Client: How does a binder grip a site that offers an oily helix face beside a strand with polar backbone groups to satisfy? The target is a DnaA N-terminal domain-containing protein from Bradyrhizobium erythrophlei, and the binder is a nanobody.

Target sequence: MLPTKAQQQAIEAKLNFVLGADTYDRWFLGFACGGLTDDTVEVFVKDGDTAAVVGTEYSWHVAVIVENVLKKPVKRVNVLSKDTSQAR

Starting nanobody: QVQLVESGGGLVQAGDSLRLSCAASGLTSSISQMGWFRQAPGREREFVASINRNGRITYGTDSVKGRFAISRDNAKNTMYLQMNSLKPEDTAVYYCAAGEAIELGISAVYWGQGTQVTVSS

The predicted pose of the binder on its target:
């Protein structure tokens, strides 16, 4: 399932609040959720270096916030870069 | 498979202390973080505190910081949450959680069943 526009905005606002503006701007600027399937949320970030950091340091925060907003279980987070995932 | 079991909850008076425990089993080397979340009736699940394998600690809101302390006993594969100066607003089900890097770019989150903490005025 895909988040609605309002849900995407809520996820962004909650991440910004929880992480603080400096961290959010560094790692989540341009962030988008792709979809939630089989308890896995896809998450798109700007590039591969960003995807590596988000995947190792912030995926937990993404999972909890997406679950809170979508009211659906999130057991896994798949962090993808827009540069490579868009070309596929 | 990773399993998380919470204990130590109960009914206490405002100002009291409690220590929650989270015993982990089925651990793999890829567990990167453990932590606590809580959920009060009618509210969203709230981040309380976390500790990674290197001992780096993160706390949620300022109202928790300074009153609660997270720690980990690696020999026992057990994480603790020391809760001091408890307030009625701390009443919630407290959940243990763990994060695991399972593949490149993919992380899994595991949850315990929860333990009830009730703080009466």
């Amino acid at each position: 399932m895909l988040p609605t526009k309002a849900q995407q905005q809520a996820i962004e606002a909650k991440l910004n609040f929880v992480l603080g503006a400096d961290t959010y701007d560094r790692w989540f600027l341009g962030f988008a959720c792709g979809g939630l399937t089989d308890d896995t949320v896809e998450v798109f970030v700007k590039d591969g270096d960003t995807a590596a950091v988000v995947g190792t340091e912030y995926s937990w925060h993404v999972a909890v916030i997406v679950e809170n907003v979508l009211k659906k279980p999130v057991k896994r987070v798949n962090v993808l870069s827009k540069d490579t995932s868009q070309a596929r | 498979q990773v399993q998380l079991v919470e204990s130590g909850g109960g009914l206490v008076q405002a100002g009291d202390s409690l220590r929650l425990s989270c015993a982990a089993s089925g651990l793999t080397s890829s567990i990167s973080q453990m932590g606590w979340f809580r959920q009060a009736p009618g509210r969203e699940r709230e981040f309380v505190a976390s500790i990674n394998r290197n001992g780096r600690i993160t706390y949620g809101t300022d109202s928790v910081k300074g009153r609660f302390a997270i720690s980990r006993d690696n020999a026992k594969n057990t994480m603790y949450l020391q809760m001091n100066s408890l307030k009625p607003e701390d009443t919630a089900v407290y959940y243990c959680a763990a994060g695991e890097a399972i593949e490149l770019g993919i992380s899994a989150v595991y949850w315990g069943q929860g333990t009830q903490v009730t703080v009466s005025s």

Consultant: The starting design, our first reference, covers the target's Trp60 and Val64 largely with framework side chains. Its CDR3 loop makes backbone hydrogen bonds to the target's Lys75, Val77 and Val79. Numbering is sequential along each chain, not an antibody scheme. All structures and outcomes here are computed predictions, not measurements.

Client: The first round changes the nanobody's Gly99 to Lys, in CDR3. What happens?

Consultant: Computed binding goes up sharply, making this the reference. Glycine had no steady contact. Lysine lies against the target's Trp60 and hydrogen-bonds to Ser59 and the backbone of Gly55 and Thr56, so it probably fills a vacancy with useful chemistry. Other contacts shift too: the binder's Glu44 leaves target Lys71 for Lys14.

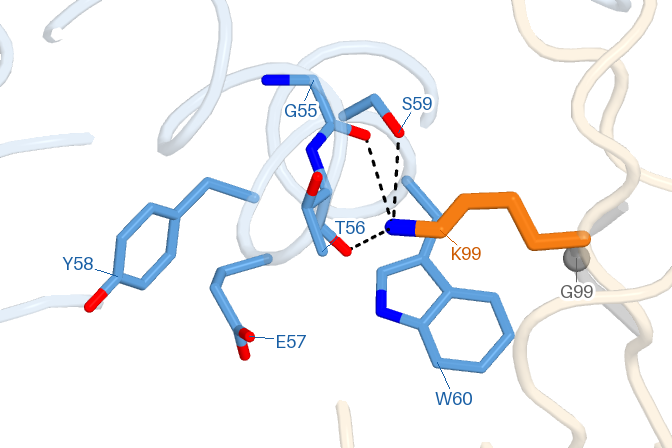
Gly99 to Lys beside target Gly55 through Trp60, with the old side chain gray, the new one orange and target residues blue. Only one of the repeated predictions is pictured each time, with dashes for its possible hydrogen bonds; only those that persist from model to model count as bonds in the text.

Client: What about Gly35 to Arg, Ala97 to Ser, Ile102 to Val and Ile106 to Leu together?

Consultant: They are predicted to diminish binding severely, leaving no reliable pose. In the reference, Gly35 in CDR1 grazes target Trp60, while CDR3's Ala97, Ile102 and Ile106 touch target Trp60, Arg76 and Asn78 respectively. Arginine may crowd the tryptophan, but no edit is isolated.

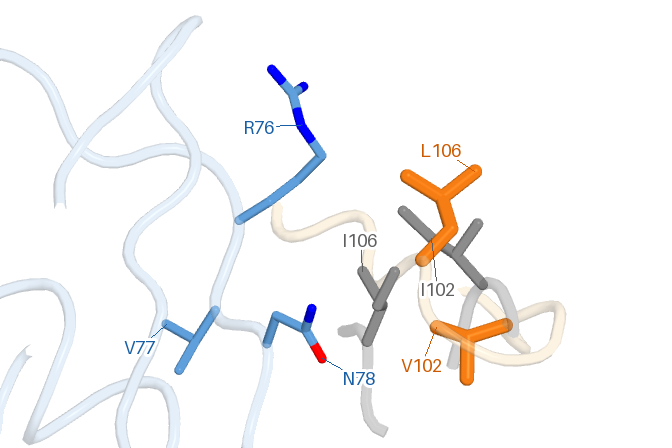
Ile106 to Leu and Ile102 to Val, overlaid on the reference pose near target Arg76, Val77 and Asn78.

Client: And Ile106 to Ser alone?

Consultant: Computed binding goes down. Isoleucine rested against the target's Asn78, and serine hydrogen-bonds to it instead. That bond, which competes with water, apparently cannot repay the lost nonpolar cover.

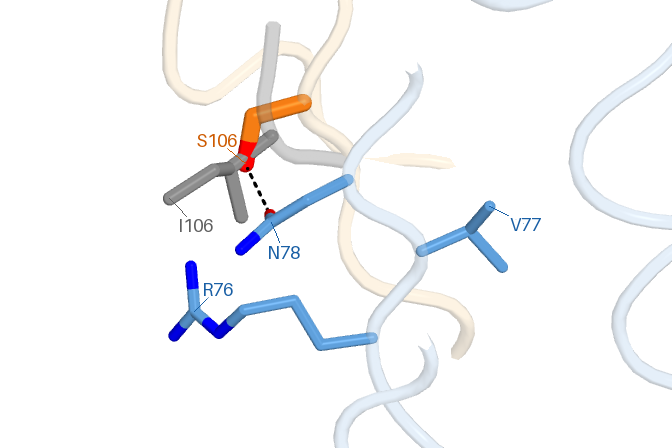
Ile106 to Ser near target Arg76, Val77 and Asn78.

Client: Next come Ser50 to Gly, Lys99 to Arg, Ser107 to Leu and Val109 to Ala.

Consultant: Computed binding drops steeply, and the complex cannot be placed with confidence. Ser50 in CDR2 and Val109 in CDR3 both touched target Trp60, while Lys99 and Ser107 bonded to target Ser59. The group disturbs all of these positions, so blame cannot be divided.

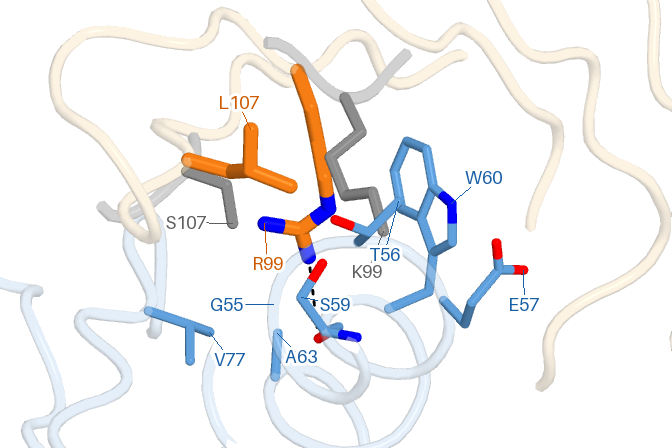
Lys99 to Arg and Ser107 to Leu near target Gly55, Thr56, Ser59 and Trp60.

Client: How does Val109 to Phe fare?

Consultant: It is predicted to diminish binding. Phenylalanine keeps valine's contact with target Trp60 and backbone bond to Lys75, and also reaches Ser59, Ala63, Arg76 and Val77. However, the binder's Phe47 and Ser50 lose touch with Trp60, suggesting that the ring displaces its neighbors.

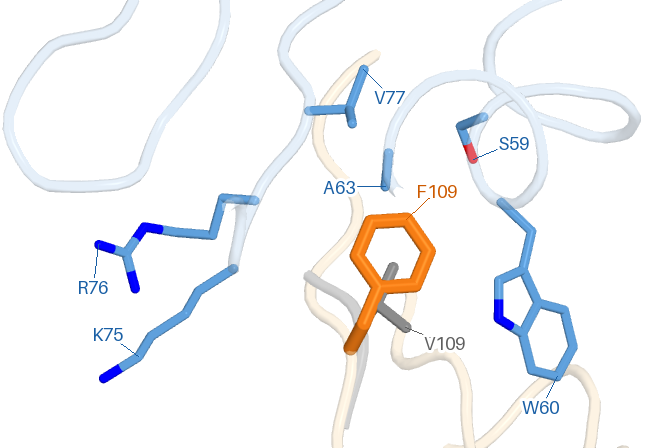
Val109 to Phe among target Ser59, Trp60, Ala63 and Lys75 through Val77.

Client: What does Gly35 to Asn do?

Consultant: Computed binding goes down heavily, with no trustworthy pose. Glycine only brushed target Trp60, but its lack of a side chain may be what leaves room for that ring. This would also fit the earlier group containing arginine here.

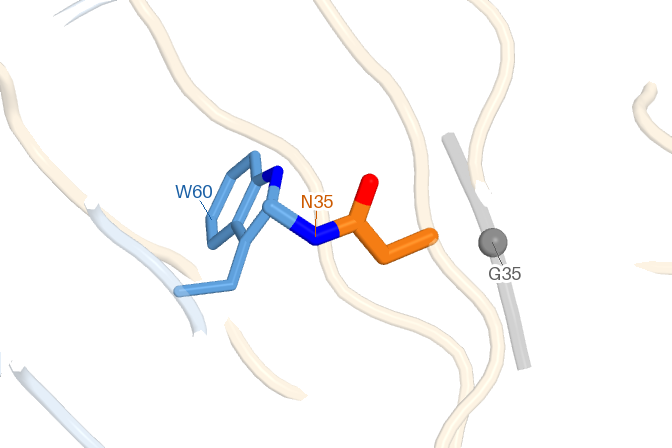
Gly35 to Asn beside target Trp60.

Client: And Gly105 to Trp, in CDR3?

Consultant: Computed binding goes down. The backbone bond to target Val79 survives, and the ring adds contact with that residue and Ala51. Those contacts don't explain the decline, though the loop may accommodate such bulk poorly.

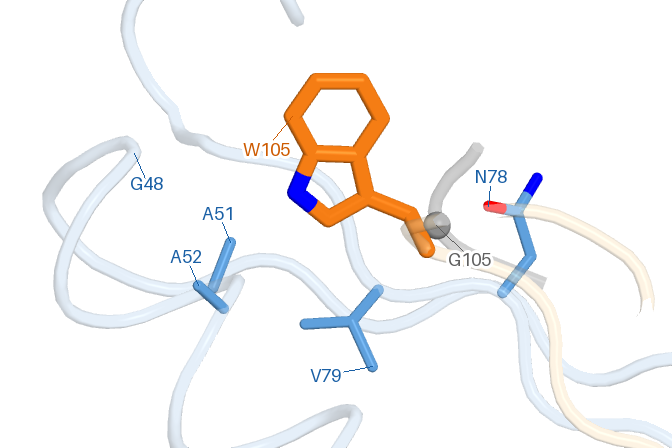
Gly105 to Trp near target Ala51, Asn78 and Val79.

Client: What about Ser107 to Trp?

Consultant: This is predicted to boost binding greatly, and it joins Lys99 in the reference. Serine's hydrogen bond to target Ser59 is gone, but the backbone bond to Val77 stays, and the ring spreads over Gly55, Thr56 and Ser59. Small helix residues plausibly leave a shelf that suits a broad, flat side chain.

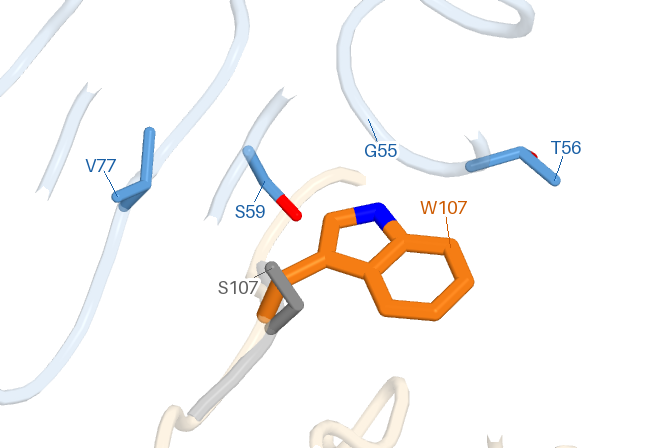
Ser107 to Trp with target Gly55, Thr56, Ser59 and Val77.

Client: Now Arg56 to Tyr, Trp107 to Asp, Ala108 to Gly and Val109 to Ile?

Consultant: Computed binding falls a long way. The binder's Arg56, in CDR2, gives up its salt bridge to target Glu57. Aspartate bonds to target Ser59 but uncovers Gly55 and Thr56, while binder positions 108 and 109 keep their contacts. The lost bridge and ring are likely causes, though neither is isolated.

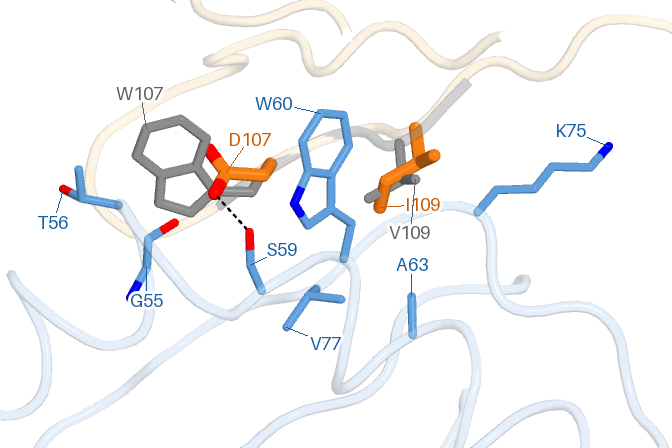
Trp107 to Asp and Val109 to Ile near target Gly55, Thr56, Ser59 and Trp60.

Client: What follows from Ala97 to Met?

Consultant: It is predicted to diminish binding greatly. Methionine touches target Trp60 as alanine did, and new hydrogen bonds even appear elsewhere. The contacts don't account for the loss, but a longer side chain may crowd the space around Trp60.

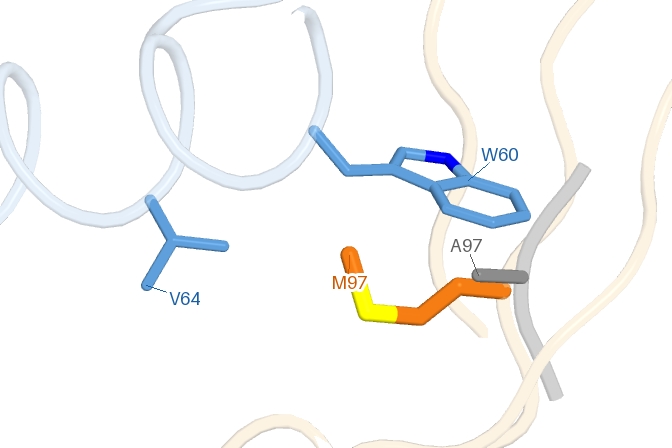
Ala97 to Met beside target Trp60 and Val64.

Client: And Gln33 to Ala, in CDR1?

Consultant: Computed binding holds about level, so the reference stays. Both residues touch target Trp60, which suggests that glutamine's amide adds little.

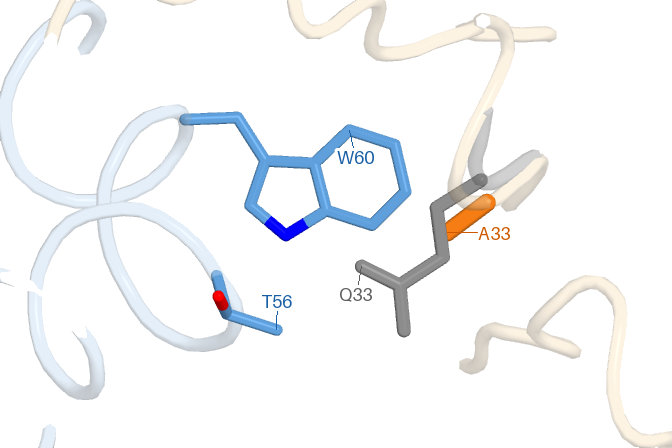
Gln33 to Ala near target Thr56 and Trp60.

Client: What about Lys99 to Asn?

Consultant: Computed binding hardly moves, and lysine is retained. Asparagine likewise touches target Trp60 and bonds to Ser59 and the Thr56 backbone, while the binder's Gln33 gains bonds to the target backbone. Hydrogen bonding at position 99 seems to matter more than positive charge.

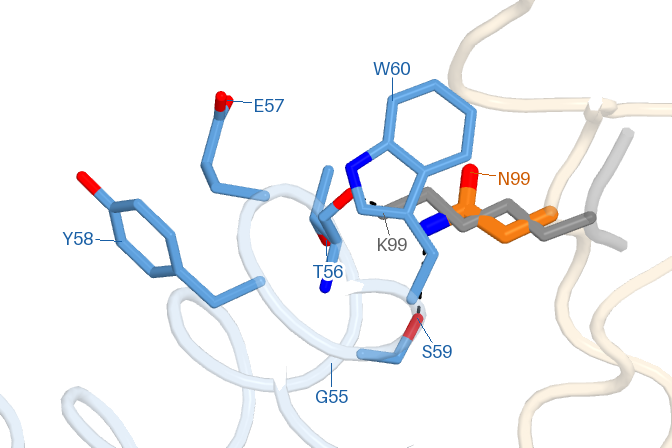
Lys99 to Asn beside target Gly55 through Trp60.

Client: How about Val109 to Trp?

Consultant: Computed binding goes down sharply. Tryptophan reaches target Ser59, Ala63 and Val77 but loses valine's contact with Trp60 and backbone bond to Lys75. The binder's Trp111 also leaves target Val64. As with phenylalanine, the ring appears too large for this spot between helix and strand.

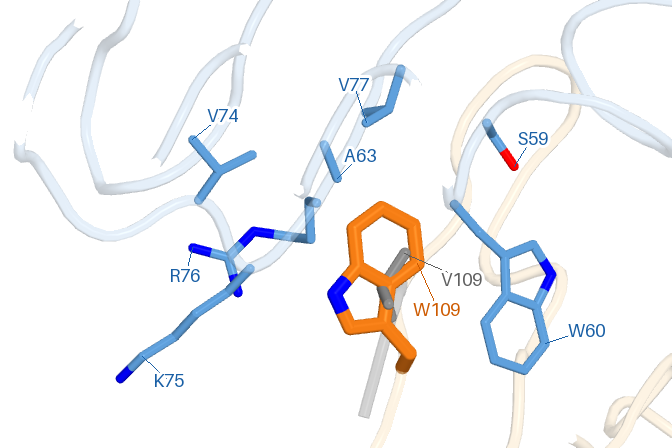
Val109 to Trp among target Ser59, Trp60, Ala63 and Val74 through Val77.

Client: Next are Ser50 to Gln, Arg56 to Thr, Gly105 to Gln and Trp107 to Asp.

Consultant: The set is predicted to diminish binding substantially. The glutamines preserve the contact with target Trp60 and the backbone bond to Val79. Once again, the salt bridge to target Glu57 and the cover over Gly55 and Thr56 vanish together, so their costs cannot be separated.

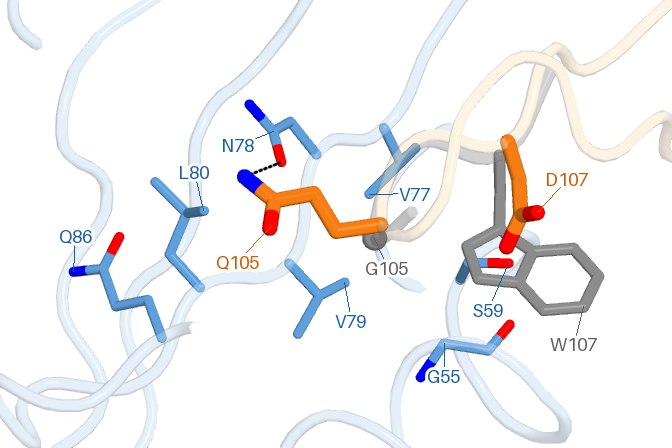
Trp107 to Asp and Gly105 to Gln near target Gly55, Ser59 and Val77 through Leu80.

Client: And Ala97 to Trp, Ile102 to Tyr, Gly105 to Ser and Ile106 to Asn?

Consultant: Computed binding plunges, and no dependable pose emerges. These positions met target Trp60 and the stretch from Arg76 to Val79. Bulk at binder position 97 and polarity at 106 echo earlier single-edit losses, but either explanation remains an inference.

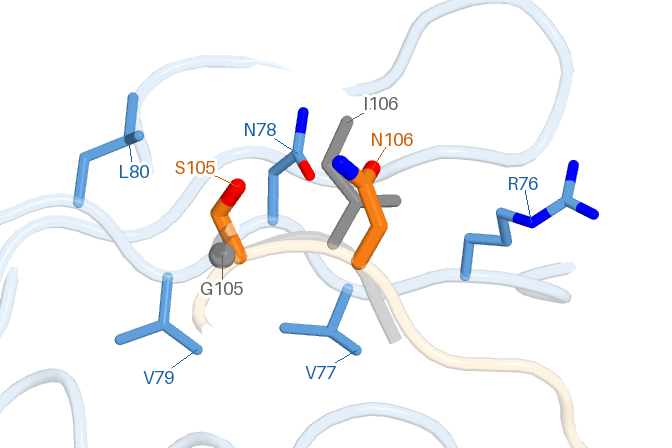
Ile106 to Asn and Gly105 to Ser along target Arg76 through Leu80.

Client: What about Ser32 to Tyr, Gln33 to Ala, Ile106 to Val and Val109 to Ile?

Consultant: Computed binding goes up, and all four enter the reference. Tyrosine, in CDR1, meets target Thr56, where serine had no steady partner. Alanine still touches target Trp60, valine keeps Asn78 but releases Arg76, and isoleucine retains the Trp60 contact and Lys75 bond. The alanine edit was neutral alone, and no single edit can claim the gain.

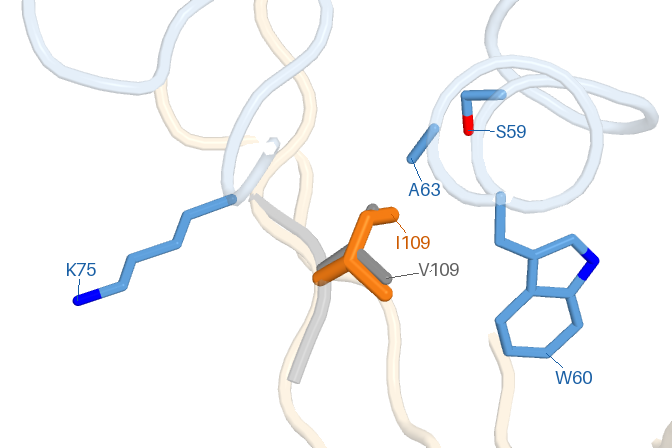
Val109 to Ile with target Ser59, Trp60, Ala63 and Lys75.

Client: And Tyr32 to Phe?

Consultant: Computed binding is essentially unchanged, so tyrosine stays. Phenylalanine has no lasting contact with target Thr56, which suggests that neither this contact nor the hydroxyl is crucial.

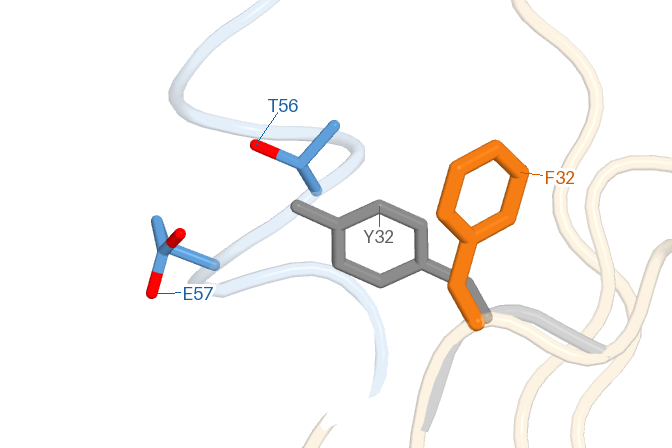
Tyr32 to Phe near target Thr56 and Glu57.

Client: What does Ala108 to Ser do, in CDR3?

Consultant: It leaves computed binding about the same, and alanine is kept. Both only skim target Lys75 and Arg76, so the added hydroxyl probably has little to engage.

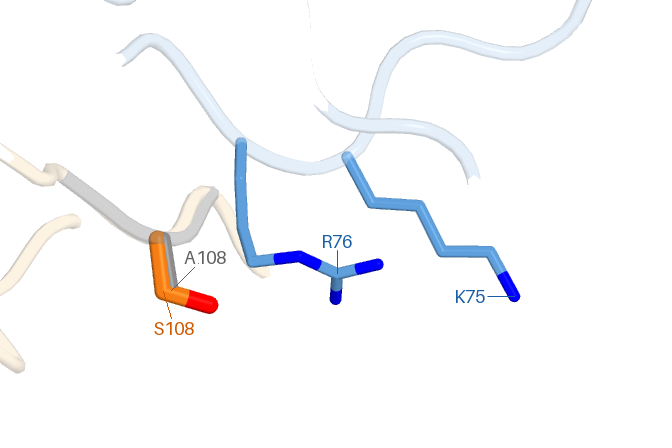
Ala108 to Ser near target Lys75 and Arg76.

Client: And Gly105 to Ala?

Consultant: Computed binding stays roughly steady, and the reference stands. The backbone bond to target Val79 persists, and the binder's Lys99 gains one to the target Glu57 backbone. A methyl group seems tolerable where tryptophan was costly.

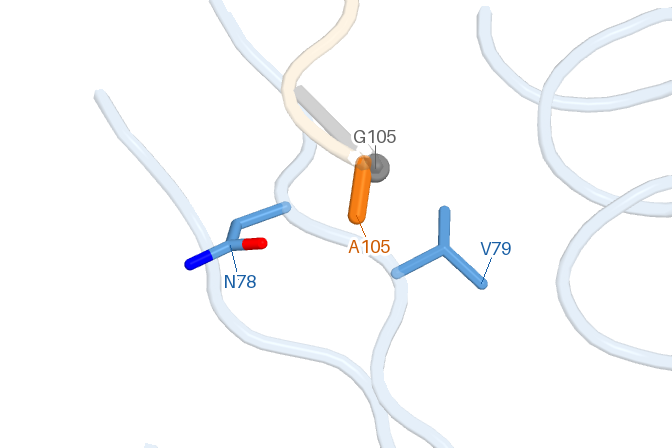
Gly105 to Ala beside target Asn78 and Val79.

Client: Which design comes out best overall?

Consultant: The one carrying Ser32 to Tyr, Gln33 to Ala, Gly99 to Lys, Ile106 to Val, Ser107 to Trp and Val109 to Ile. Its computed binding is far above the start, and its interface is confidently predicted.

Final nanobody: QVQLVESGGGLVQAGDSLRLSCAASGLTSSIYAMGWFRQAPGREREFVASINRNGRITYGTDSVKGRFAISRDNAKNTMYLQMNSLKPEDTAVYYCAAKEAIELGVWAIYWGQGTQVTVSS

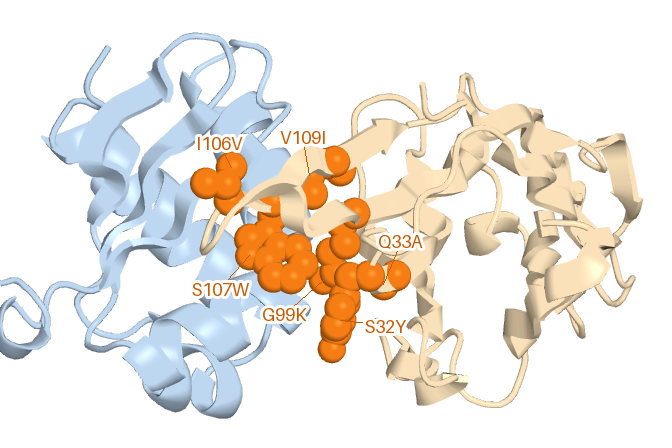
The whole final complex, with the target pale blue, the binder pale orange and side chains that differ from the start as orange spheres.

Client: So what does this target want from a binder?

Consultant: The predictions favor a snug enclosure for target Trp60, lined by the binder's Phe37, Phe47 and Ser50, with small residues at 35 and 97. They also favor keeping CDR3 positions 105, 107 and 109 bonded through their backbone to the target's Val79, Val77 and Lys75.

On the binder, position 99 suits a hydrogen-bond donor such as lysine or asparagine, and 107 suits tryptophan lying across the target helix. Positions 106 and 109 suit valine or isoleucine, and 105 glycine or alanine. Arg56 is probably worth keeping opposite target Glu57, although it was never changed alone.

The predictions argue against enlarging binder positions 35 or 97, placing big rings at 105 or 109, and trading the nonpolar side chain at 106 for a small polar one.